The target is the transcriptional regulator MraZ from Pseudomonadota, a bacterial DNA-binding protein; the chain used here may be only one domain of it. The binder is a nanobody of 115 residues, numbered straight along the chain rather than by an antibody scheme. Every structure and every binding result below comes from computation, not from a laboratory measurement.

Target sequence: MALDPKGRISMPARHRDQLLADCGGRLTLTRHPDGCLLLYPRPKWERKRDELAQMPYSARGLQRLLLGSATDVELDSAGRVLVPATLREDAALQREVSVVGMGEHFELWDPERLRQMEERDLAGGLPDAAAGFSF

Starting binder: QVQLQESGGGLVQAGGSLRLSCAVSGITDSGNYSYWYRQAPGKQRELVAIITYFGVTAYADSAKGRFTISRDNTKNTVYLQMDNLKPEDTAVYYCNANSFGDSYWGQGTQVTVSS

Computed backbone of the complex, before any changes:
């Protein structure tokens, strides 16, 4: 996937109609501690936001990162999402973006960061939690 | 619609080789992983190998050094090259892929290794 000059990214075509039907194209972007962006349908984000708000004080760093970085965005008529410049900088997003589906949300990655994460995740062999499980 | 179809299974003598293919139809996101599992009669299904979109791989101990997972993203096909086959490799082999949080399975292909 590629960012256009204005910082918009096209959502995968097979999910675009579902997002319009389910949430009217209303989405929320925020930061992930691993260095990607999280992109939620807004109703799903609202449930996650409430869950995060109930976590104990020991999770305050995570709450600050996710809740503090959250930015509401919308699909345009062409199925694109504007990624704000600060979030692009935070995730090192330039022209090429890897879009990863995570069930009910998406991750937006710099491709090199994603490759390095995959190398780290698989360096010890097969993970204990077999691939194919929903996280 | 995502569909996975395995091929390349069969009967082979111990020490022989087979190459399994998994043809994937449907749009594949760049973060998807592909997997080969196997299930011998009366046994639990076990993970054999993983490959990421970017070609990062991992193997079960039983497969290391004998099996090679690979992919061709232009053909949307994942391969499992199996060398130096042993009778304990006899199983139904399944390909599996995740795409946008959904898990997809092929129908399986039988591999039988005779002693």
């Amino acid at each position: 996937m590629a960012l256009d000059p204005k910082g918009r990214i096209s959502m995968p075509a097979r999910h675009r109609d579902q997002l319009l039907a389910d949430c009217g194209g209303r989405l929320t972007l925020t930061r992930h501690p691993d260095g990607c962006l999280l992109l939620y349908p807004r109703p799903k984000w609202e449930r996650k936001r409430d869950e995060l708000a109930q976590m104990p004080y020991s999770a305050r760093g995570l709450q600050r990162l996710l809740l503090g970085s959250a930015t509401d965005v919308e699909l345009d008529s062409a199925g694109r999402v504007l990624v704000p410049a600060t979030l692009r900088e935070d995730a090192a997003l330039q022209r090429e973006v890897s879009v990863v589906g995570m069930g009910e949300h998406f991750e937006l990655w710099d491709p090199e960061r994603l490759r390095q994460m995959e190398e780290r995740d698989l360096a010890g062999g097969l993970p204990d939690a077999a691939a194919g499980f929903s996280f | 619609q995502v569909q996975l179809q395995e091929s390349g299974g069969g009967l082979v003598q111990a020490g022989g080789s087979l190459r399994l293919s998994c043809a994937v139809s449907g749009i594949t996101d760049s973060g998807n992983y592909s997997y080969w599992y196997r299930q011998a009669p009366g046994k639990q299904r076990e993970l054999v190998a993983i490959i990421t979109y970017f070609g990062v791989t991992a193997y079960a101990d039983s497969a290391k050094g004998r099996f090679t997972i690979s992919r061709d993203n232009t053909k949307n096909t994942v391969y499992l090259q199996m060398d130096n086959l042993k009778p304990e490799d006899t199983a139904v082999y399944y390909c599996n892929a995740n795409s946008f949080g959904d898990s997809y399975w092929g129908q399986g292909t039988q591999v039988t290794v005779s002693s």

The site on the target mixes greasy and charged surface. Helices supply P111, L114, L122 and A130, with R14, H15, R115, E118 and E119 among them. Strand residues S98 to G101 and F106 lie alongside, and loop residues such as P12, L126 and F135 complete the patch.

In the starting model, the binder's CDR2 covers much of the helical surface: I50 and A58 sit against L122 and L126, F54 against P111, L114 and R115, and T52 hydrogen-bonds to E118. In CDR1, Y33 also rests on E118. In CDR3, F100 reaches P12, H15 and F106. This start is the first incumbent; each mutant is compared with the incumbent of its moment.

**I50Y in CDR2**

The binder's I50 nestles against L122 and L126 of the target. The mutation swaps this branched aliphatic side chain for a larger aromatic one with a hydroxyl. What verdict would you give I50Y for binding the target?

Unfavourable; predicted binding drops sharply, and the incumbent stays. The model no longer places Y50 reliably, so there are no new contacts to read. A likely reason is size: tyrosine may be too bulky for a spot that isoleucine fills.

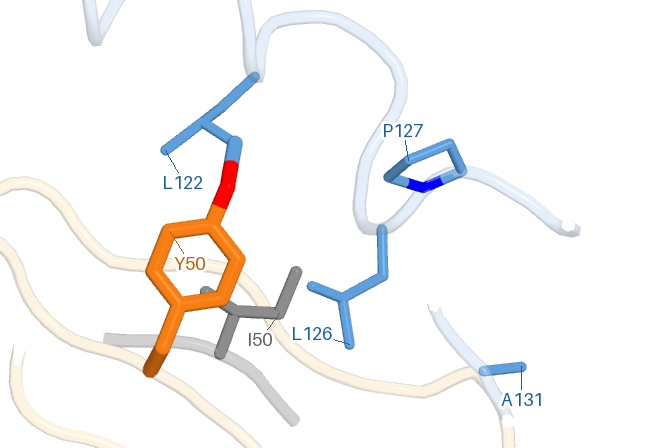
I50Y beside target residues L122, L126, P127 and A131, with the old side chain gray, the new one orange and the target's residues blue. Throughout, dashed lines are the polar contacts of just the one model drawn; the text counts only contacts that most of the models share.

**D29Y in CDR1**

The binder's D29 only grazes V99, V100 and G101 on the target. The mutation replaces a small, negatively charged side chain with a large aromatic one. Does D29Y improve the predicted complementarity at the interface?

No, binding is predicted to worsen by a wide margin, and the incumbent stays. Y29 has no dependable position in the model. The extra bulk may be hard to fit where the old residue made only light contact.

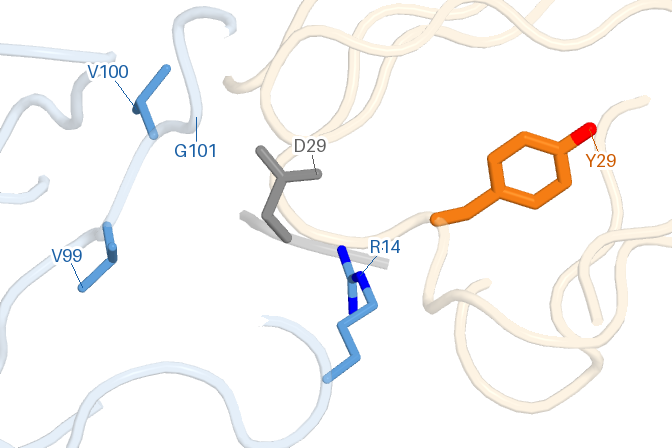
D29Y, laid onto the earlier design's pose, near target residues R14, V99, V100 and G101.

**T57S + F100L in CDR2 and CDR3**

T57 lightly meets L122. F100 does more: it lies against P12, H15, V100, G101 and F106, and its backbone hydrogen-bonds with the backbone of the target's G103. One mutation trims a methyl group; the other trades an aromatic ring for a smaller aliphatic side chain. Does the T57S + F100L mutant bind the target less well than the incumbent?

No, it is predicted to bind better, and it becomes the new incumbent. S57 keeps the light touch on L122. L100 now meets P12, H15 and V99, and its backbone hydrogen-bonds to H15, while the binder's Y37 gains contact with F135. The smaller leucine may let CDR3 settle differently, but the two mutations came together and the gain can't be divided between them.

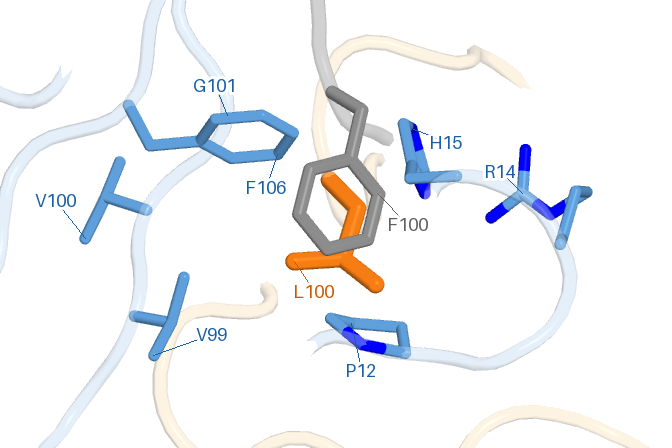
F100L among target residues P12, R14, H15, V99, V100, G101 and F106.

**D102F in CDR3**

The binder's D102 forms a salt bridge with R14. The mutation gives up that negative charge for a phenyl ring. Is tighter or looser binding predicted after D102F?

Neither, really; the prediction is about level, and the incumbent stays. F102 lies against R14 and H15 instead. Its broad contact probably makes up for the lost charge pairing.

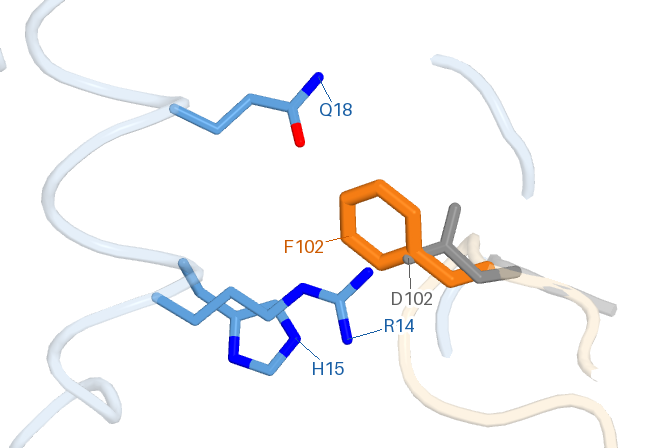
D102F beside target residues R14, H15 and Q18.

**I50D + F54R in CDR2**

In the incumbent, I50 rests on L126, and F54 covers P111, L114 and R115. Both mutations put a charge where a greasy side chain was. What verdict would you give I50D + F54R for binding the target?

Unfavourable; predicted binding falls heavily, and the incumbent stays. Neither new side chain is placed with any certainty. Charges set against greasy surface are a plausible cause, though the pair doesn't show which mutation costs more.

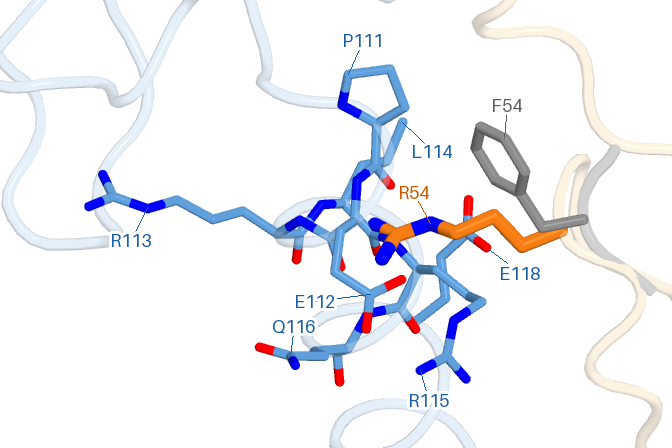
F54R, laid onto the earlier design's pose, near target residues P111, E112, R113, L114, R115, Q116 and E118.

**F54N in CDR2**

Here F54 changes alone. Its ring spans P111, L114 and R115, and the mutation puts a short, polar amide in its place. Does F54N improve the predicted complementarity with the target?

No, binding is predicted to worsen, plainly though not drastically, and the incumbent stays. N54 still meets R115 but loses P111 and L114. Asparagine is probably too small and too polar to replace the ring's greasy contact.

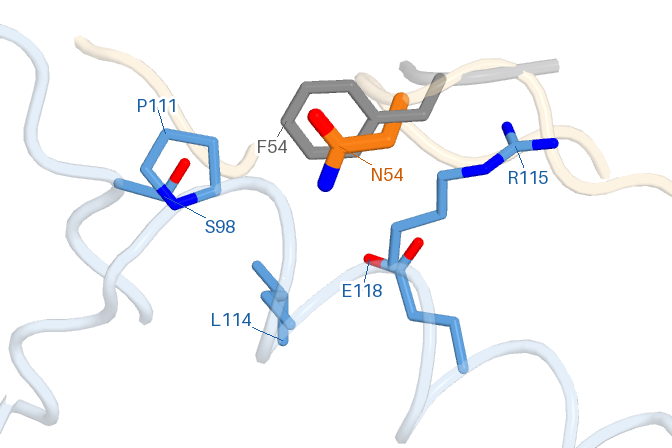
F54N beside target residues S98, P111, L114, R115 and E118.

**F54H + G101L in CDR2 and CDR3**

F54 again covers P111, L114 and R115. The binder's G101 lightly meets the target's own G101. The mutations bring a more polar ring to position 54 and a sizeable aliphatic side chain to 101. Does the F54H + G101L mutant bind the target less well than the incumbent?

Yes, much less well by prediction, and the incumbent stays. Neither H54 nor L101 settles into a trustworthy position. Added bulk at 101 may be part of the trouble, but this pair can't separate the two effects.

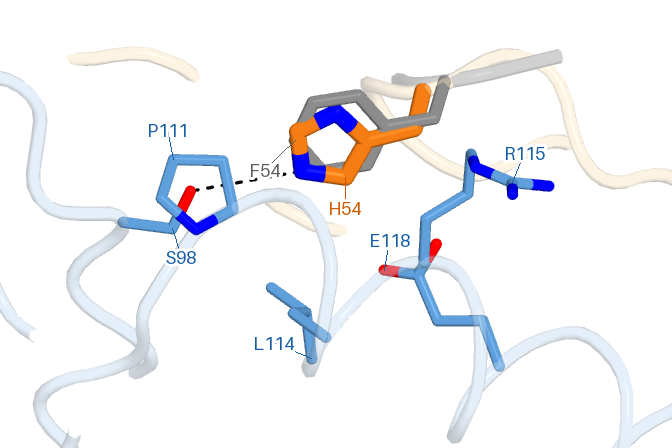
F54H near target residues S98, P111, L114, R115 and E118.

**I50L in CDR2**

I50 sits against L126. The mutation keeps the size and greasiness of the side chain and changes only its branching. Is tighter or looser binding predicted after I50L?

Neither, really; the prediction is flat, and the incumbent stays. L50 meets both L122 and L126, while the binder's L47 loses its contact with A130. Two side chains so alike in size and greasiness would be expected to serve about equally well.

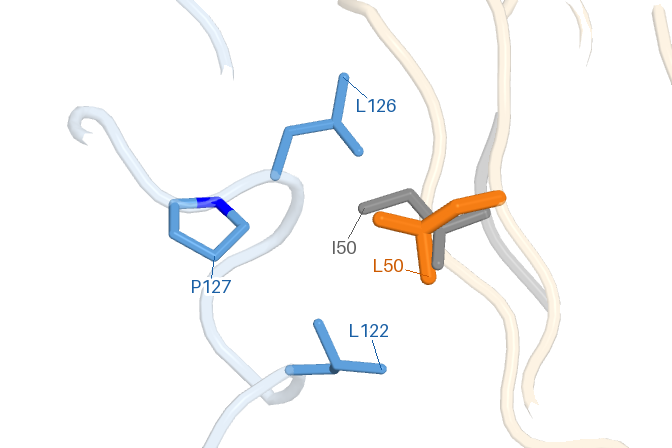
I50L beside target residues L122, L126 and P127.

**T52L + Y104M in CDR2 and CDR3**

T52 hydrogen-bonds to E118 and also rests against it. Y104 brushes R14. Both mutations remove a hydroxyl and leave a greasy side chain. What verdict would you give T52L + Y104M for binding the target?

Unfavourable; predicted binding drops a long way, and the incumbent stays. The model gives no reliable place to L52 or M104. Leucine's side chain can't hydrogen-bond to E118, which may matter here, but the share owed to each mutation stays unknown.

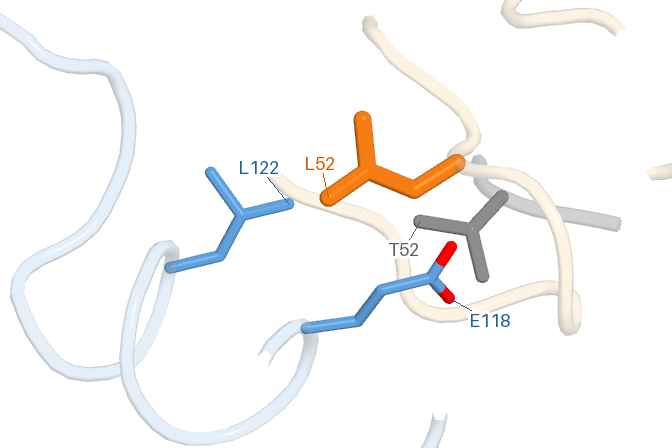
T52L beside target residues E118 and L122.

**G101H in CDR3**

The binder's G101 lightly touches the target's G101. This mutation, made alone, adds an imidazole ring where there was no side chain at all. Does G101H improve the predicted complementarity at the interface?

No, binding is predicted to worsen greatly, and the incumbent stays. H101 has no dependable placement. There may simply be no room for a side chain so close to the target.

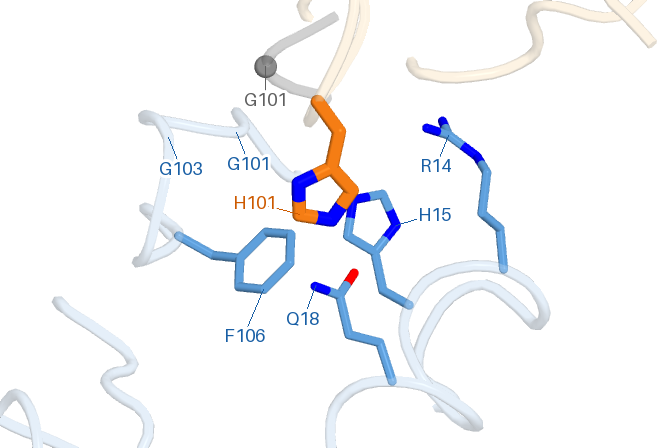
G101H, laid onto the earlier design's pose, near target residues R14, H15, Q18, G101, G103 and F106.

**Y33E in CDR1**

The binder's Y33 lies against E118. The mutation replaces its ring with a negatively charged side chain, facing a target residue that is also negative. Does the Y33E mutant bind the target less well than the incumbent?

No, it is predicted to bind better, and it becomes the new incumbent. Yet E33 sits near E118 with like charge, Y37 and W105 lose contact with F135, and L47 loses A130. None of this explains the gain, so the cause remains open.

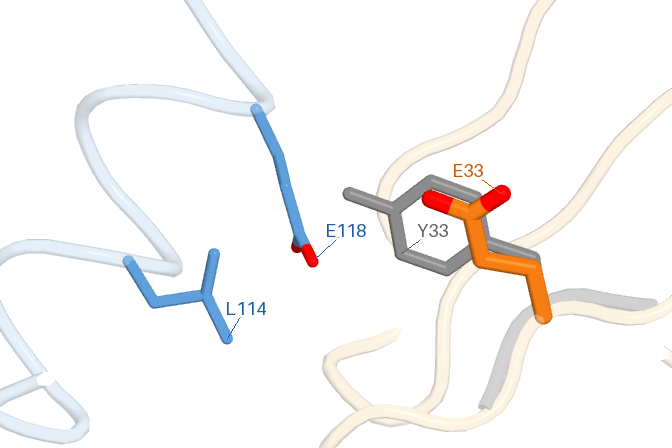
Y33E beside target residues L114 and E118.

**S30T + Y59L in CDR1 and CDR2**

S30 hydrogen-bonds to S98, and Y59 lightly meets L126. One mutation adds a methyl group while keeping the hydroxyl; the other replaces a phenol ring with an aliphatic side chain. Is tighter or looser binding predicted after S30T + Y59L?

Tighter, and this mutant becomes the new incumbent. T30 keeps the hydrogen bond to S98, and L59 keeps its light touch on L126. With contacts so little changed, the model doesn't show where the improvement comes from, or which mutation brings it.

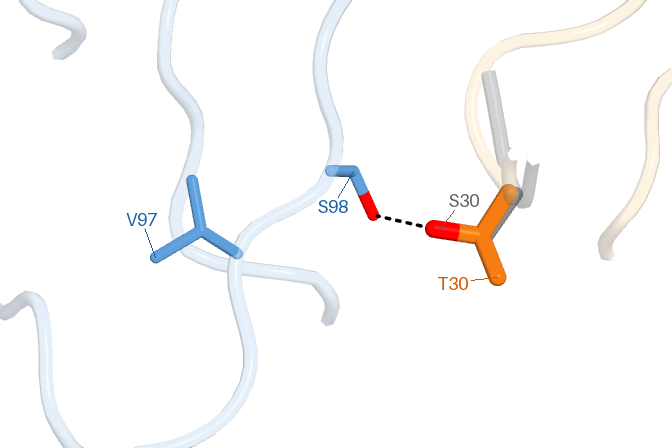
S30T beside target residues V97 and S98.

**G101Q + Y104K in CDR3**

The binder's G101 still grazes the target's G101, while Y104 now hydrogen-bonds to R14. The mutations add a long polar side chain at 101 and a positive charge at 104. What verdict would you give G101Q + Y104K for binding the target?

Unfavourable; predicted binding falls steeply, and the incumbent stays. The whole pose shifts. Q101 lies against H15, D29 forms a salt bridge with R14, and L100 reaches V100, but K104 holds no steady contact. T30 loses S98, E33 moves away from E118, and L100 loses its backbone hydrogen bond to H15. Lysine near R14 sets like charges together, a possible reason, though the mutations can't be judged apart.

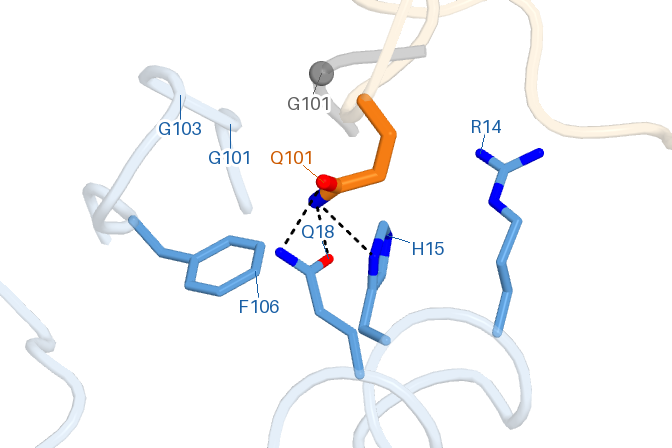
G101Q near target residues R14, H15, Q18, G101, G103 and F106.

**T30R + I50A in CDR1 and CDR2**

T30 hydrogen-bonds to S98, and I50 rests on L122 and L126. The mutations put a long positive side chain at 30 and a very small one at 50. Does T30R + I50A improve the predicted complementarity with the target?

No, binding is predicted to worsen severely, and the incumbent stays. R30 gains a salt bridge with E96, but A50 only skims L126 and no longer reaches L122. Alanine is probably too small to fill isoleucine's place, though part of the loss could come from position 30.

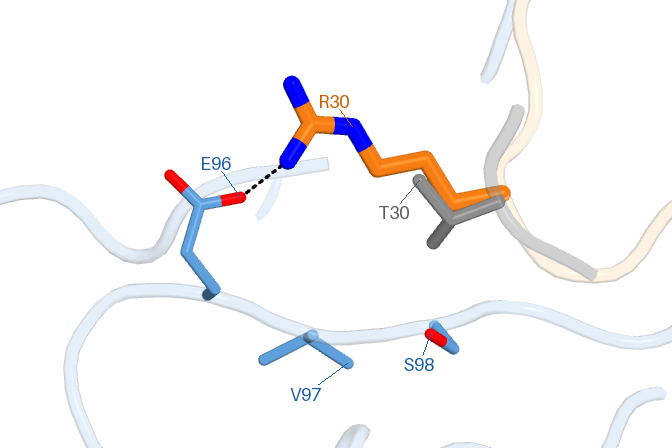
T30R near target residues E96, V97 and S98.

**D29Q + G31N in CDR1**

D29 grazes V99, and G31 lightly meets S98, V99, V100 and L114. The mutations remove a negative charge at 29 and add a polar side chain at 31. Does the D29Q + G31N mutant bind the target less well than the incumbent?

Yes, far less well by prediction, and the incumbent stays. Q29 has no lasting contact, N31 only brushes V99, and the neighbouring T30 loses its hydrogen bond to S98. That lost bond may contribute, but the pair leaves the blame shared.

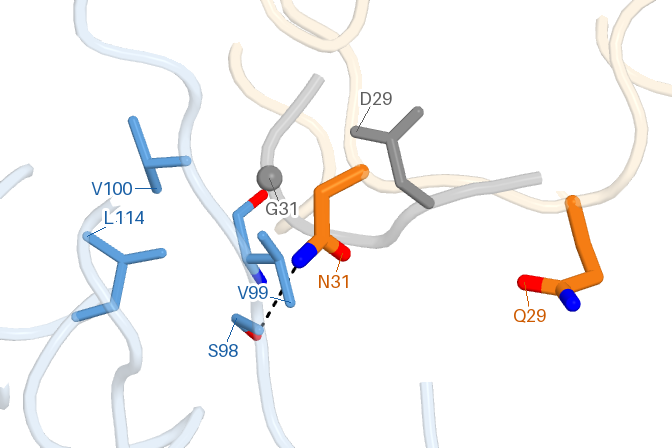
D29Q and G31N near target residues S98, V99, V100 and L114.

**What this target wants from a binder**

The S30T + Y59L mutant is the overall best. It carries S30T, Y33E, T57S, Y59L and F100L, and is predicted to bind far better than the start, with moderate confidence in its modelled interface.

Final binder: QVQLQESGGGLVQAGGSLRLSCAVSGITDTGNESYWYRQAPGKQRELVAIITYFGVSALADSAKGRFTISRDNTKNTVYLQMDNLKPEDTAVYYCNANSLGDSYWGQGTQVTVSS

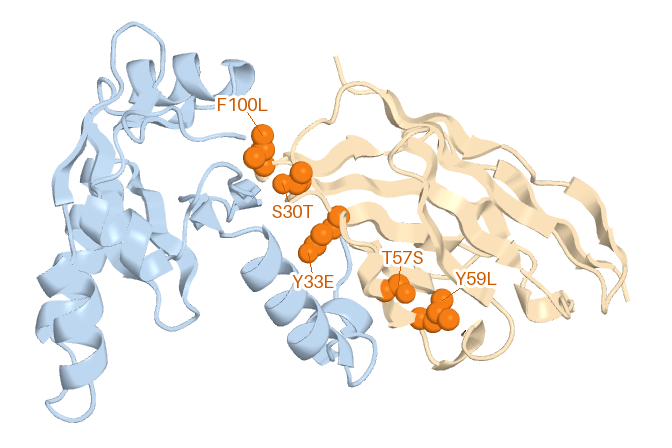
The whole final complex, with the target pale blue, the binder pale orange and the side chains that differ from the start as orange spheres.

The predictions favor a greasy CDR2 over the helical surface. Position 50 wants a medium aliphatic side chain to meet L122 and L126: isoleucine and leucine do equally well, tyrosine does badly, and aspartate and alanine fail in company with other mutations. Position 54 wants phenylalanine against P111, L114 and R115; asparagine alone is worse, and the mutants with arginine or histidine there also lose. Keeping T52 with its hydrogen bond to E118 looks wise, although its only replacement was tested in a pair.

In CDR3, glycine at 101 is the safest choice. Histidine alone is very costly, and both pairs that add a side chain there fail. Leucine at 100 belongs to a favourable pair. Position 102 tolerates either a negative charge or an aromatic ring near R14, while Y104 is best left in place, with some doubt because it was only changed alongside others.

In CDR1, a small hydroxyl side chain at 30 suits S98. D29 is best kept, since tyrosine there is very harmful and glutamine fails alongside G31N. Glutamate at 33 is predicted to help despite facing E118, a reminder that a contact list doesn't explain every result. Above all, avoid bulk where the binder only grazes the target, and charge where it must cover greasy surface.